# Design review of a nanobody against an MxaD family protein

The target was an MxaD family protein from Actinomycetes.

Target sequence: MTIVQLSKTTTLTAKADEVWSFVSDFGGYASWQPHIDAVEMQADGSRKVDFSRGDSVFDRIAAQDDAARSLTYELVPGQPGPMQHLAATFTVREAGDGSEVEYAIEADVPEEMQDGARVGIGADIDGALDGLNSKFGG

Starting nanobody, numbered sequentially along the chain: QVQLQESGGGLVQPGGSLRLSCAASGFTGNAFFMSWVRQAPGEGREWVSSIDGYYGRAYYADSVKGRFTIARDNVKNTLYLLMDSLKSDDTAVYYCARLDRGPGGLSWGQGTQVTVSS

Structure prediction before any mutation:
């Protein structure tokens, strides 16, 4: 197992609080992330995420700090699959008259899969940031 | 459960071309990513190429850039590796790999032999 880490940033014309209201709405990601077809909130507060590729995952909030505009969520433990300890963090910051969003994903993957995992994770990050840019302009 | 079957390997002379296929069954969507990985005799596995499942963007190891092309046919659920300008160093068993998040998991094919020899 090896750790794959990837993050990207984008700048938006919208204010940080406006962007944060979308990012912190954990059940609402299908409304702005084009690679997500549906989100179904579970009774325990976790969510089922259906991707447009046809795969699904269950994840949950690991940490949320509204003052810092930071949200970390992670795969629910015990799911079958080759990626372990996957965690994603959105951080929204003030930047000039607008905002900056950093989206970072970290996962433990089989070593022979690290190049492919970086490709897939990069596409997920780009999908989320493309969704923010379409919504808020950048 | 996803099953992968490679085909199209064989014996070819240096400078020749081959097209590998990887037929997938047991699923209805695109993978998180798909990859070609090769293993030469007595060596570890070497990443060759990957394609992401959402944008379809292709990535290549430096050793094959400009000679190999990865392509995907979502209608046929088939991944291809078009290999041109083959060299003896390309001799290996070529494996298709698919990663799905969640229950689909990681799938490997059984491999197809490519031998580049005069």
């Amino acid at each position: 197992m090896t750790i794959v880490q990837l993050s990207k940033t984008t700048t938006l014309t919208a204010k940080a609080d406006e962007v944060w209201s979308f990012v912190s709405d954990f059940g609402g990601y299908a409304s702005w992330q084009p690679h997500i077809d549906a989100v179904e909130m579970q009774a325990d507060g976790s969510r089922k995420v259906d991707f447009s590729r046809g795969d699904s995952v269950f994840d949950r909030i690991a940490a949320q700090d509204d003052a810092a505009r930071s949200l970390t969520y992670e795969l629910v433990p015990g799911q079958p699959g080759p990626m372990q300890h996957l965690a994603a963090t959105f951080t929204v910051r003030e930047a000039g008259d607008g905002s900056e969003v950093e989206y970072a994903i970290e996962a433990d993957v089989p070593e022979e899969m690290q190049d492919g995992a970086r490709v897939g994770i990069g596409a997920d990050i780009d999908g989320a940031l493309d969704g923010l840019n379409s919504k808020f302009g950048g | 459960q996803v099953q992968l079957q490679e085909s199209g390997g064989g014996l070819v002379q240096p400078g020749g071309s081959l097209r590998l296929s990887c037929a997938a069954s047991g699923f209805t969507g695109n993978a998180f990513f798909m990859s070609w990985v090769r293993q030469a005799p007595g060596e570890g596995r070497e990443w060759v190429s990957s394609i992401d499942g959402y944008y379809g963007r292709a990535y290549y190891a430096d050793s094959v850039k400009g000679r190999f092309t990865i392509a995907r046919d979502n209608v046929k659920n088939t991944l291809y590796l078009l290999m041109d300008s083959l060299k003896s160093d390309d001799t290996a068993v070529y494996y298709c790999a698919r990663l799905d998040r969640g229950p689909g998991g990681l799938s490997w094919g059984q491999g197809t032999q490519v031998t580049v020899s005069s």

All structures and outcomes described here were computed, and none was confirmed by experiment.

## 1. F32L

In the starting design, which served as the first reference, F32 of CDR1 lay against target R53, M83, G120, I121 and D124. The computed effect of F32L on binding was strongly negative. Leucine kept only the G120 contact, although binder R101 gained a backbone hydrogen bond to target D55. The smaller side chain probably could not span the patch that the ring had covered.

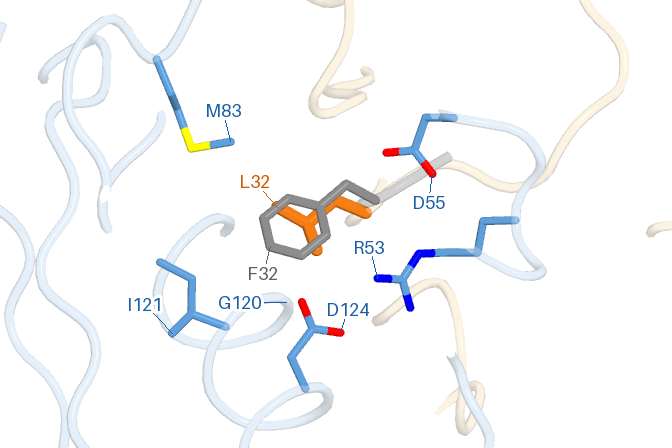
F32L near target R53, M83, G120, I121 and D124, with the old side chain in gray, the new one in orange and target residues in blue. Dashes in these pictures mark polar contacts in a single prediction; a bond that most other predictions lack is treated as absent in the text.

## 2. F32Q

F32Q put a polar amide in place of the same ring, beside target M83 and I121. Predicted affinity was far lower than the reference's. The nanobody could not be placed reliably on the target. Together with F32L, this suggested that the site needed a broad aromatic surface.

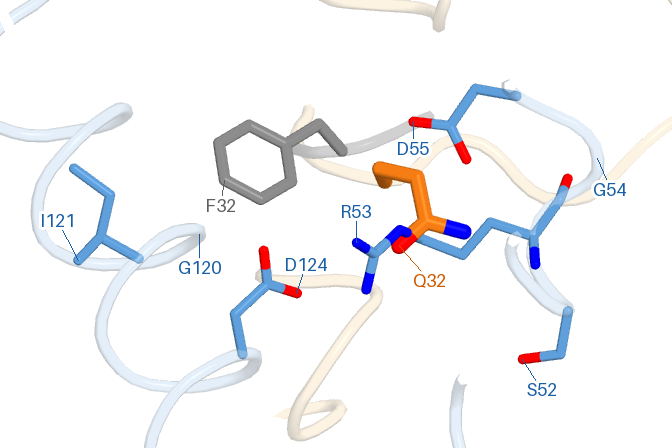
F32Q laid onto the reference pose, near target R53, G120, I121 and D124.

## 3. D52S

D52S shortened and neutralized a CDR2 residue that rested on target V119 and A123. Modelled binding fell sharply relative to the reference. No dependable pose emerged, so the cause was uncertain, but aspartate may have fitted the target helix or helped shape CDR2.

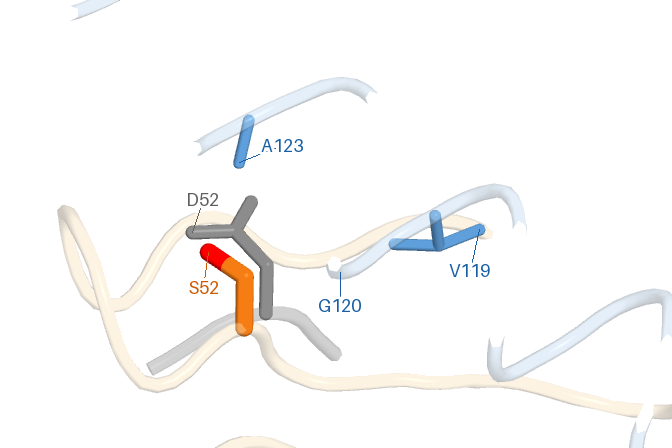
D52S beside target V119, G120 and A123.

## 4. D100T

D100T replaced an acidic CDR3 residue that only grazed target P82. In silico, affinity improved greatly, and this variant became the reference. Threonine brushed target D55 and P82, while neighboring binder R101 gained a backbone hydrogen bond to D55 and lost its packing on target M83. These small shifts hardly explained so large a gain. Removing a negative charge near D55 may have relieved repulsion.

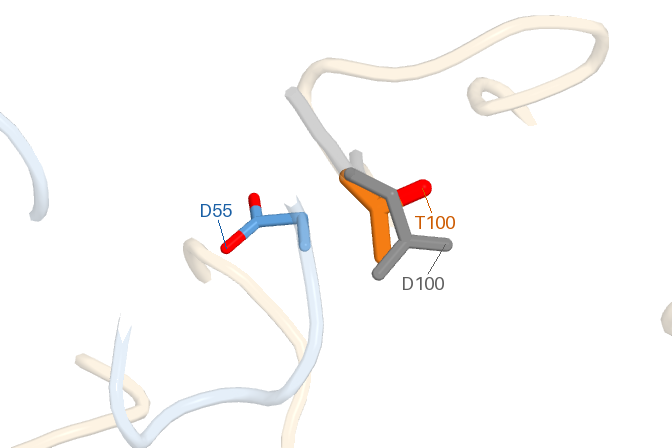
D100T beside target D55.

## 5. D52F

D52F introduced a large ring where the binder's aspartate met target V119 and A123. Computed against the new reference, the mutation was very unfavorable for binding. The variant had no trustworthy pose. Since serine had also fared badly, the position seemed to depend on aspartate's particular shape or charge.

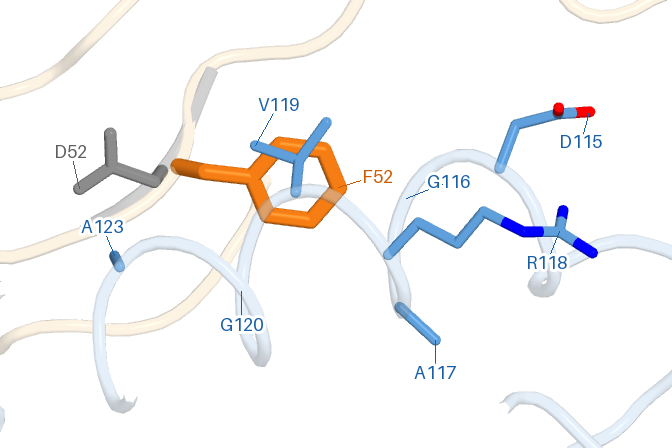
D52F laid onto the reference pose, near target G116, V119, G120 and A123.

## 6. I51M

I51M altered a CDR2 residue in marginal contact with target V119. The variant's expected affinity was lower than the reference's. Methionine made the same faint contact, so the interface offered no explanation. The branched isoleucine may have supported the loop better from within.

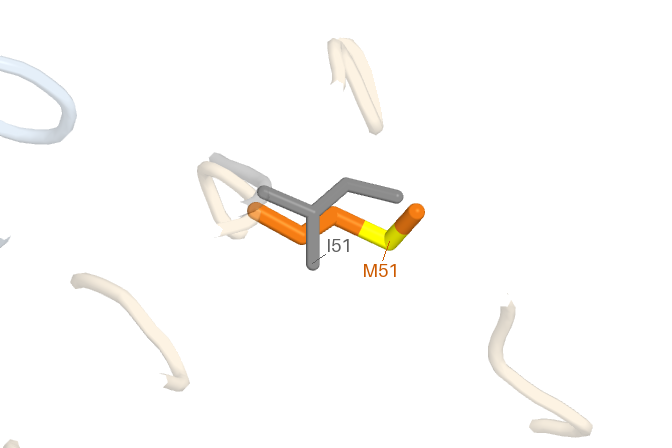
I51M, with no target residue close enough to be drawn.

## 7. Y55F

Y55F removed the hydroxyl from a CDR2 tyrosine that lay along target A123, D126 and G127 and hydrogen-bonded to D130 and the G127 backbone. Per the model, binding dropped far below the reference. The ring kept its packing, but both hydrogen bonds vanished, which was the likeliest cause. Elsewhere, binder Y54 reached target S52, and binder F32 lost target D124.

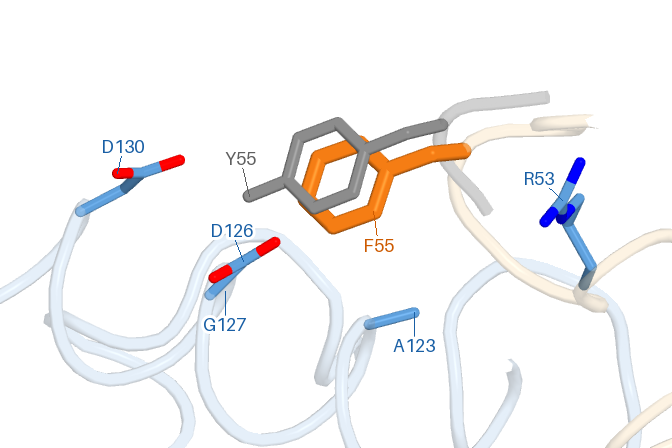
Y55F near target A123, D126, G127 and D130.

## 8. G105A

G105A added a methyl group to a CDR3 glycine that skimmed target P82. In silico, affinity declined steeply from the reference. The binding pose became uncertain. Glycine permits backbone angles and close approaches that other residues resist, and the loop may have needed that freedom.

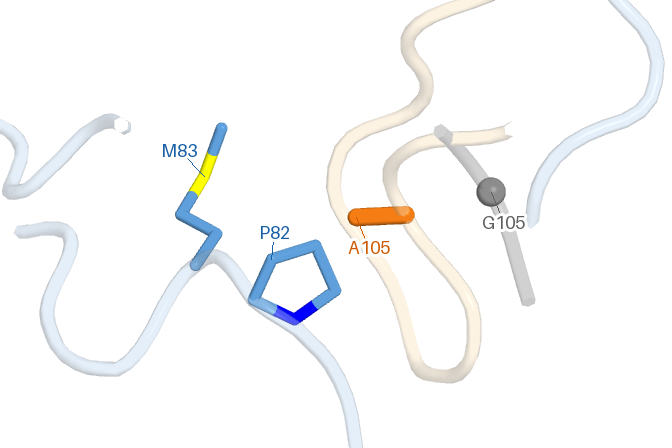
G105A near target P82 and M83.

## 9. G105K

G105K placed a long, positive side chain at the same glycine near target P82. The computed outcome for binding was negative against the reference. Lysine found no lasting partner, and binder L99 lost its packing on target P82 and M83, suggesting a disturbed CDR3.

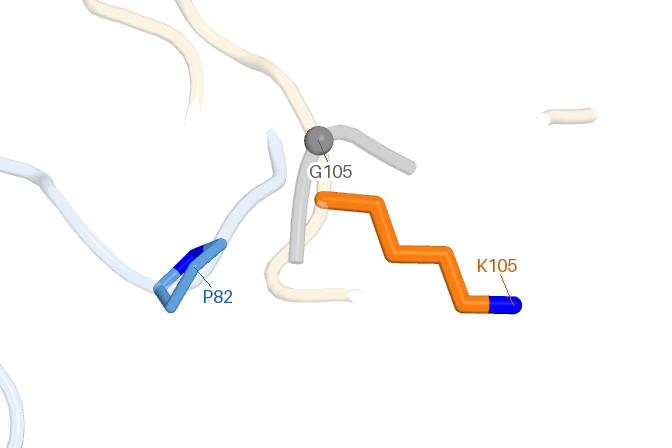
G105K beside target P82.

## 10. G105R

G105R gave the glycine beside target P82 a side chain ending in a flat, charged guanidinium group. Predicted affinity was lower than the reference's. Arginine made no consistent target contact; binder L99 lost P82, while binder Y54 gained target S52. All three substitutions fitted a need for glycine, although the contacts did not explain why alanine fared worst.

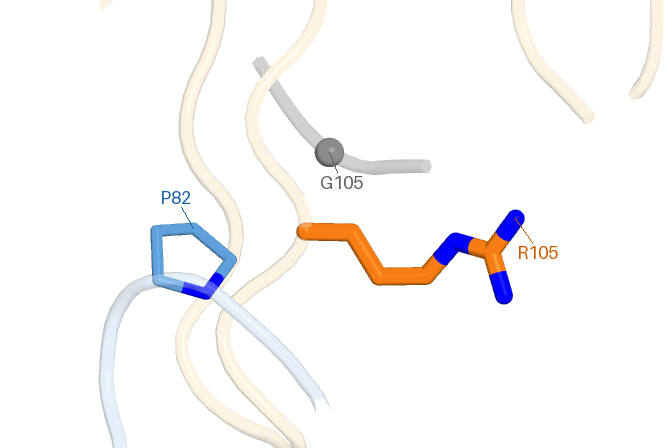
G105R beside target P82.

## 11. F33I

F33I replaced a CDR1 ring that covered target M113, G116 and A117. Modelled binding moved downward from the reference. Isoleucine kept G116 and reached V119 but gave up M113 and A117. Binder F32 and D52 lost target D124 and V119, respectively, while binder Y54 and L99 gained target S52 and A117. A flat ring probably suited the shallow glycine and alanine surface better than a branched chain.

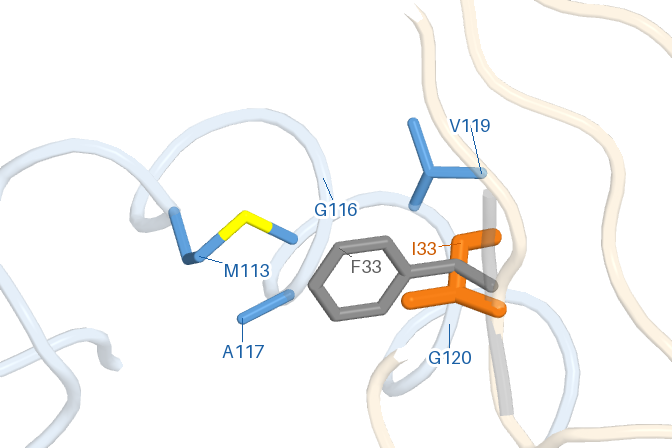
F33I near target M113, G116, A117 and V119.

## 12. A97F

A97F enlarged a residue at the base of CDR3 that touched target M113. In silico, affinity fell short of the reference. Phenylalanine still contacted M113, but binder F33 no longer did. The added bulk seemed to displace an existing contact without finding a new partner.

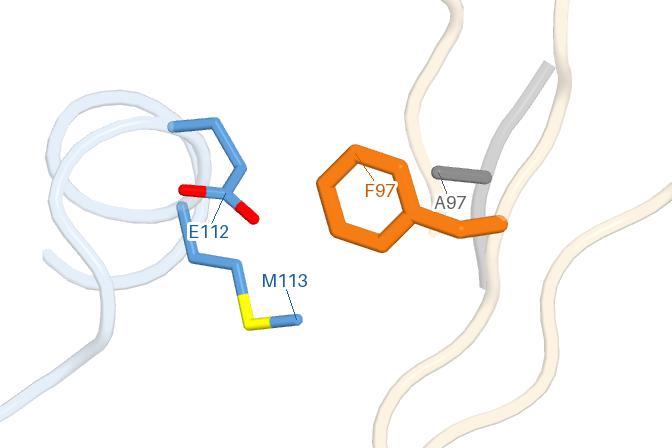
A97F near target E112 and M113.

## 13. Y55I

Y55I removed both the ring that lay on target A123, D126 and G127 and the hydroxyl near D130. The computed effect on binding was strongly negative relative to the reference. Isoleucine held no stable target contact, and binder D52 lost target V119. With Y55F, this implied that the site needed both tyrosine's reach and its hydrogen bonds.

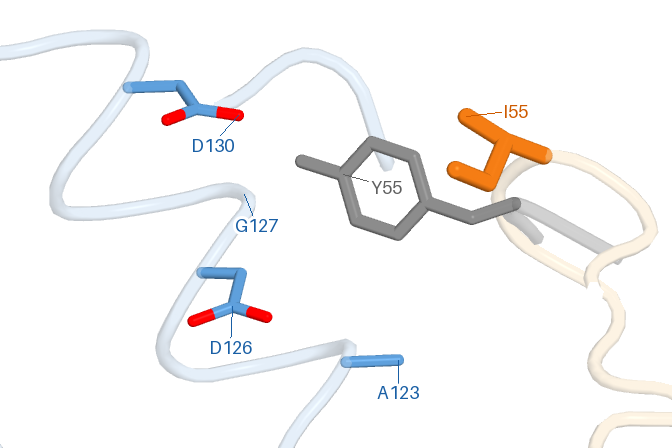
Y55I near target A123, D126, G127 and D130.

## 14. S35M

S35M lengthened a CDR1 residue that only just reached target G116. Expected affinity was lower than the reference's. Methionine settled against target M113, while binder A97 lost M113 and binder L99 lost target M83. New contacts from binder Y54 to target S52 and from binder R101 to M83 did not compensate. As with A97F, crowding around M113 was a plausible cause.

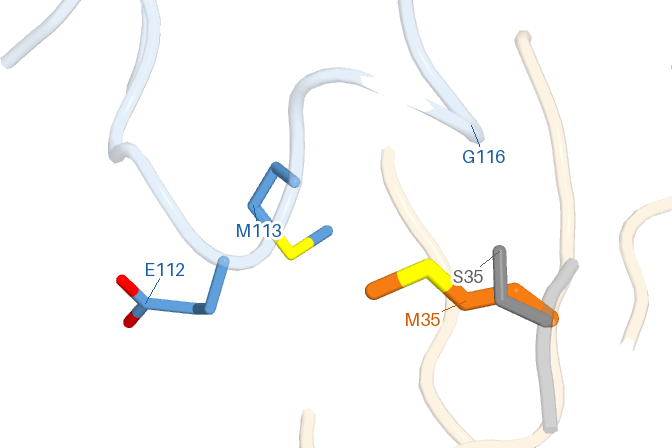
S35M near target E112, M113 and G116.

## 15. L99F

L99F put an aromatic ring at a CDR3 position that sat against target P82, M83 and M113. Per the model, binding rose above the reference, and the mutation was kept. Phenylalanine retained all three partners. Binder A31 and F32 gained backbone hydrogen bonds with target R53, and binder R101 regained M83. The ring probably filled this hydrophobic patch more fully and helped seat the neighboring loop.

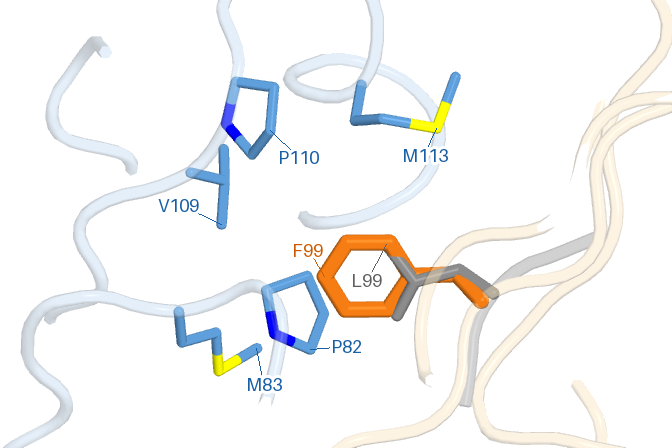
L99F near target P82, M83, V109, P110 and M113.

## The resulting design and the target's preferences

The best design carried D100T and L99F. Its predicted binding was far better than that of the starting nanobody, and its interface was modelled with confidence.

Final sequence: QVQLQESGGGLVQPGGSLRLSCAASGFTGNAFFMSWVRQAPGEGREWVSSIDGYYGRAYYADSVKGRFTIARDNVKNTLYLLMDSLKSDDTAVYYCARFTRGPGGLSWGQGTQVTVSS

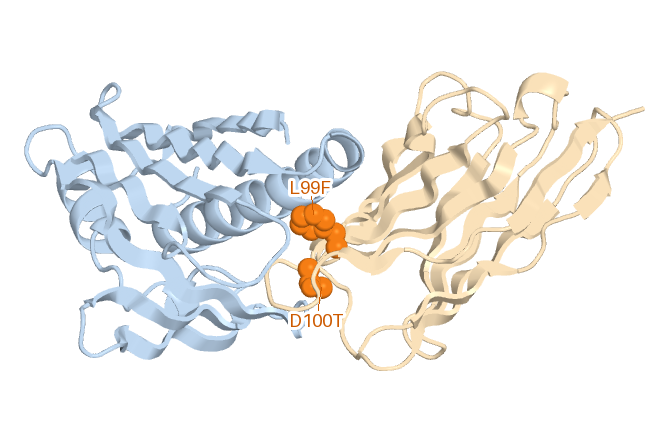
The final complex, with the target in pale blue, the binder in pale orange and the D100T and L99F side chains as orange spheres.

The predictions favored an aromatic core on the binder: F32 against target M83, G120 and I121, F33 over M113, G116 and A117, and F99 on P82, M83 and M113. Around that core, they favored tyrosine at binder position 55 for its hydrogen bonds to target G127 and D130, along with isoleucine at 51, aspartate at 52, neutral threonine at 100 and glycine at 105. Binder R57 formed a salt bridge with target D126, as did binder R101 with target D55 and D124, although neither arginine was varied.

The predictions argued against replacing the rings at binder positions 32 and 33, removing the Y55 hydroxyl, keeping aspartate at 100, or adding bulk at 35 or 97 near target M113. Extra size helped only at position 99, where it preserved the existing hydrophobic contacts.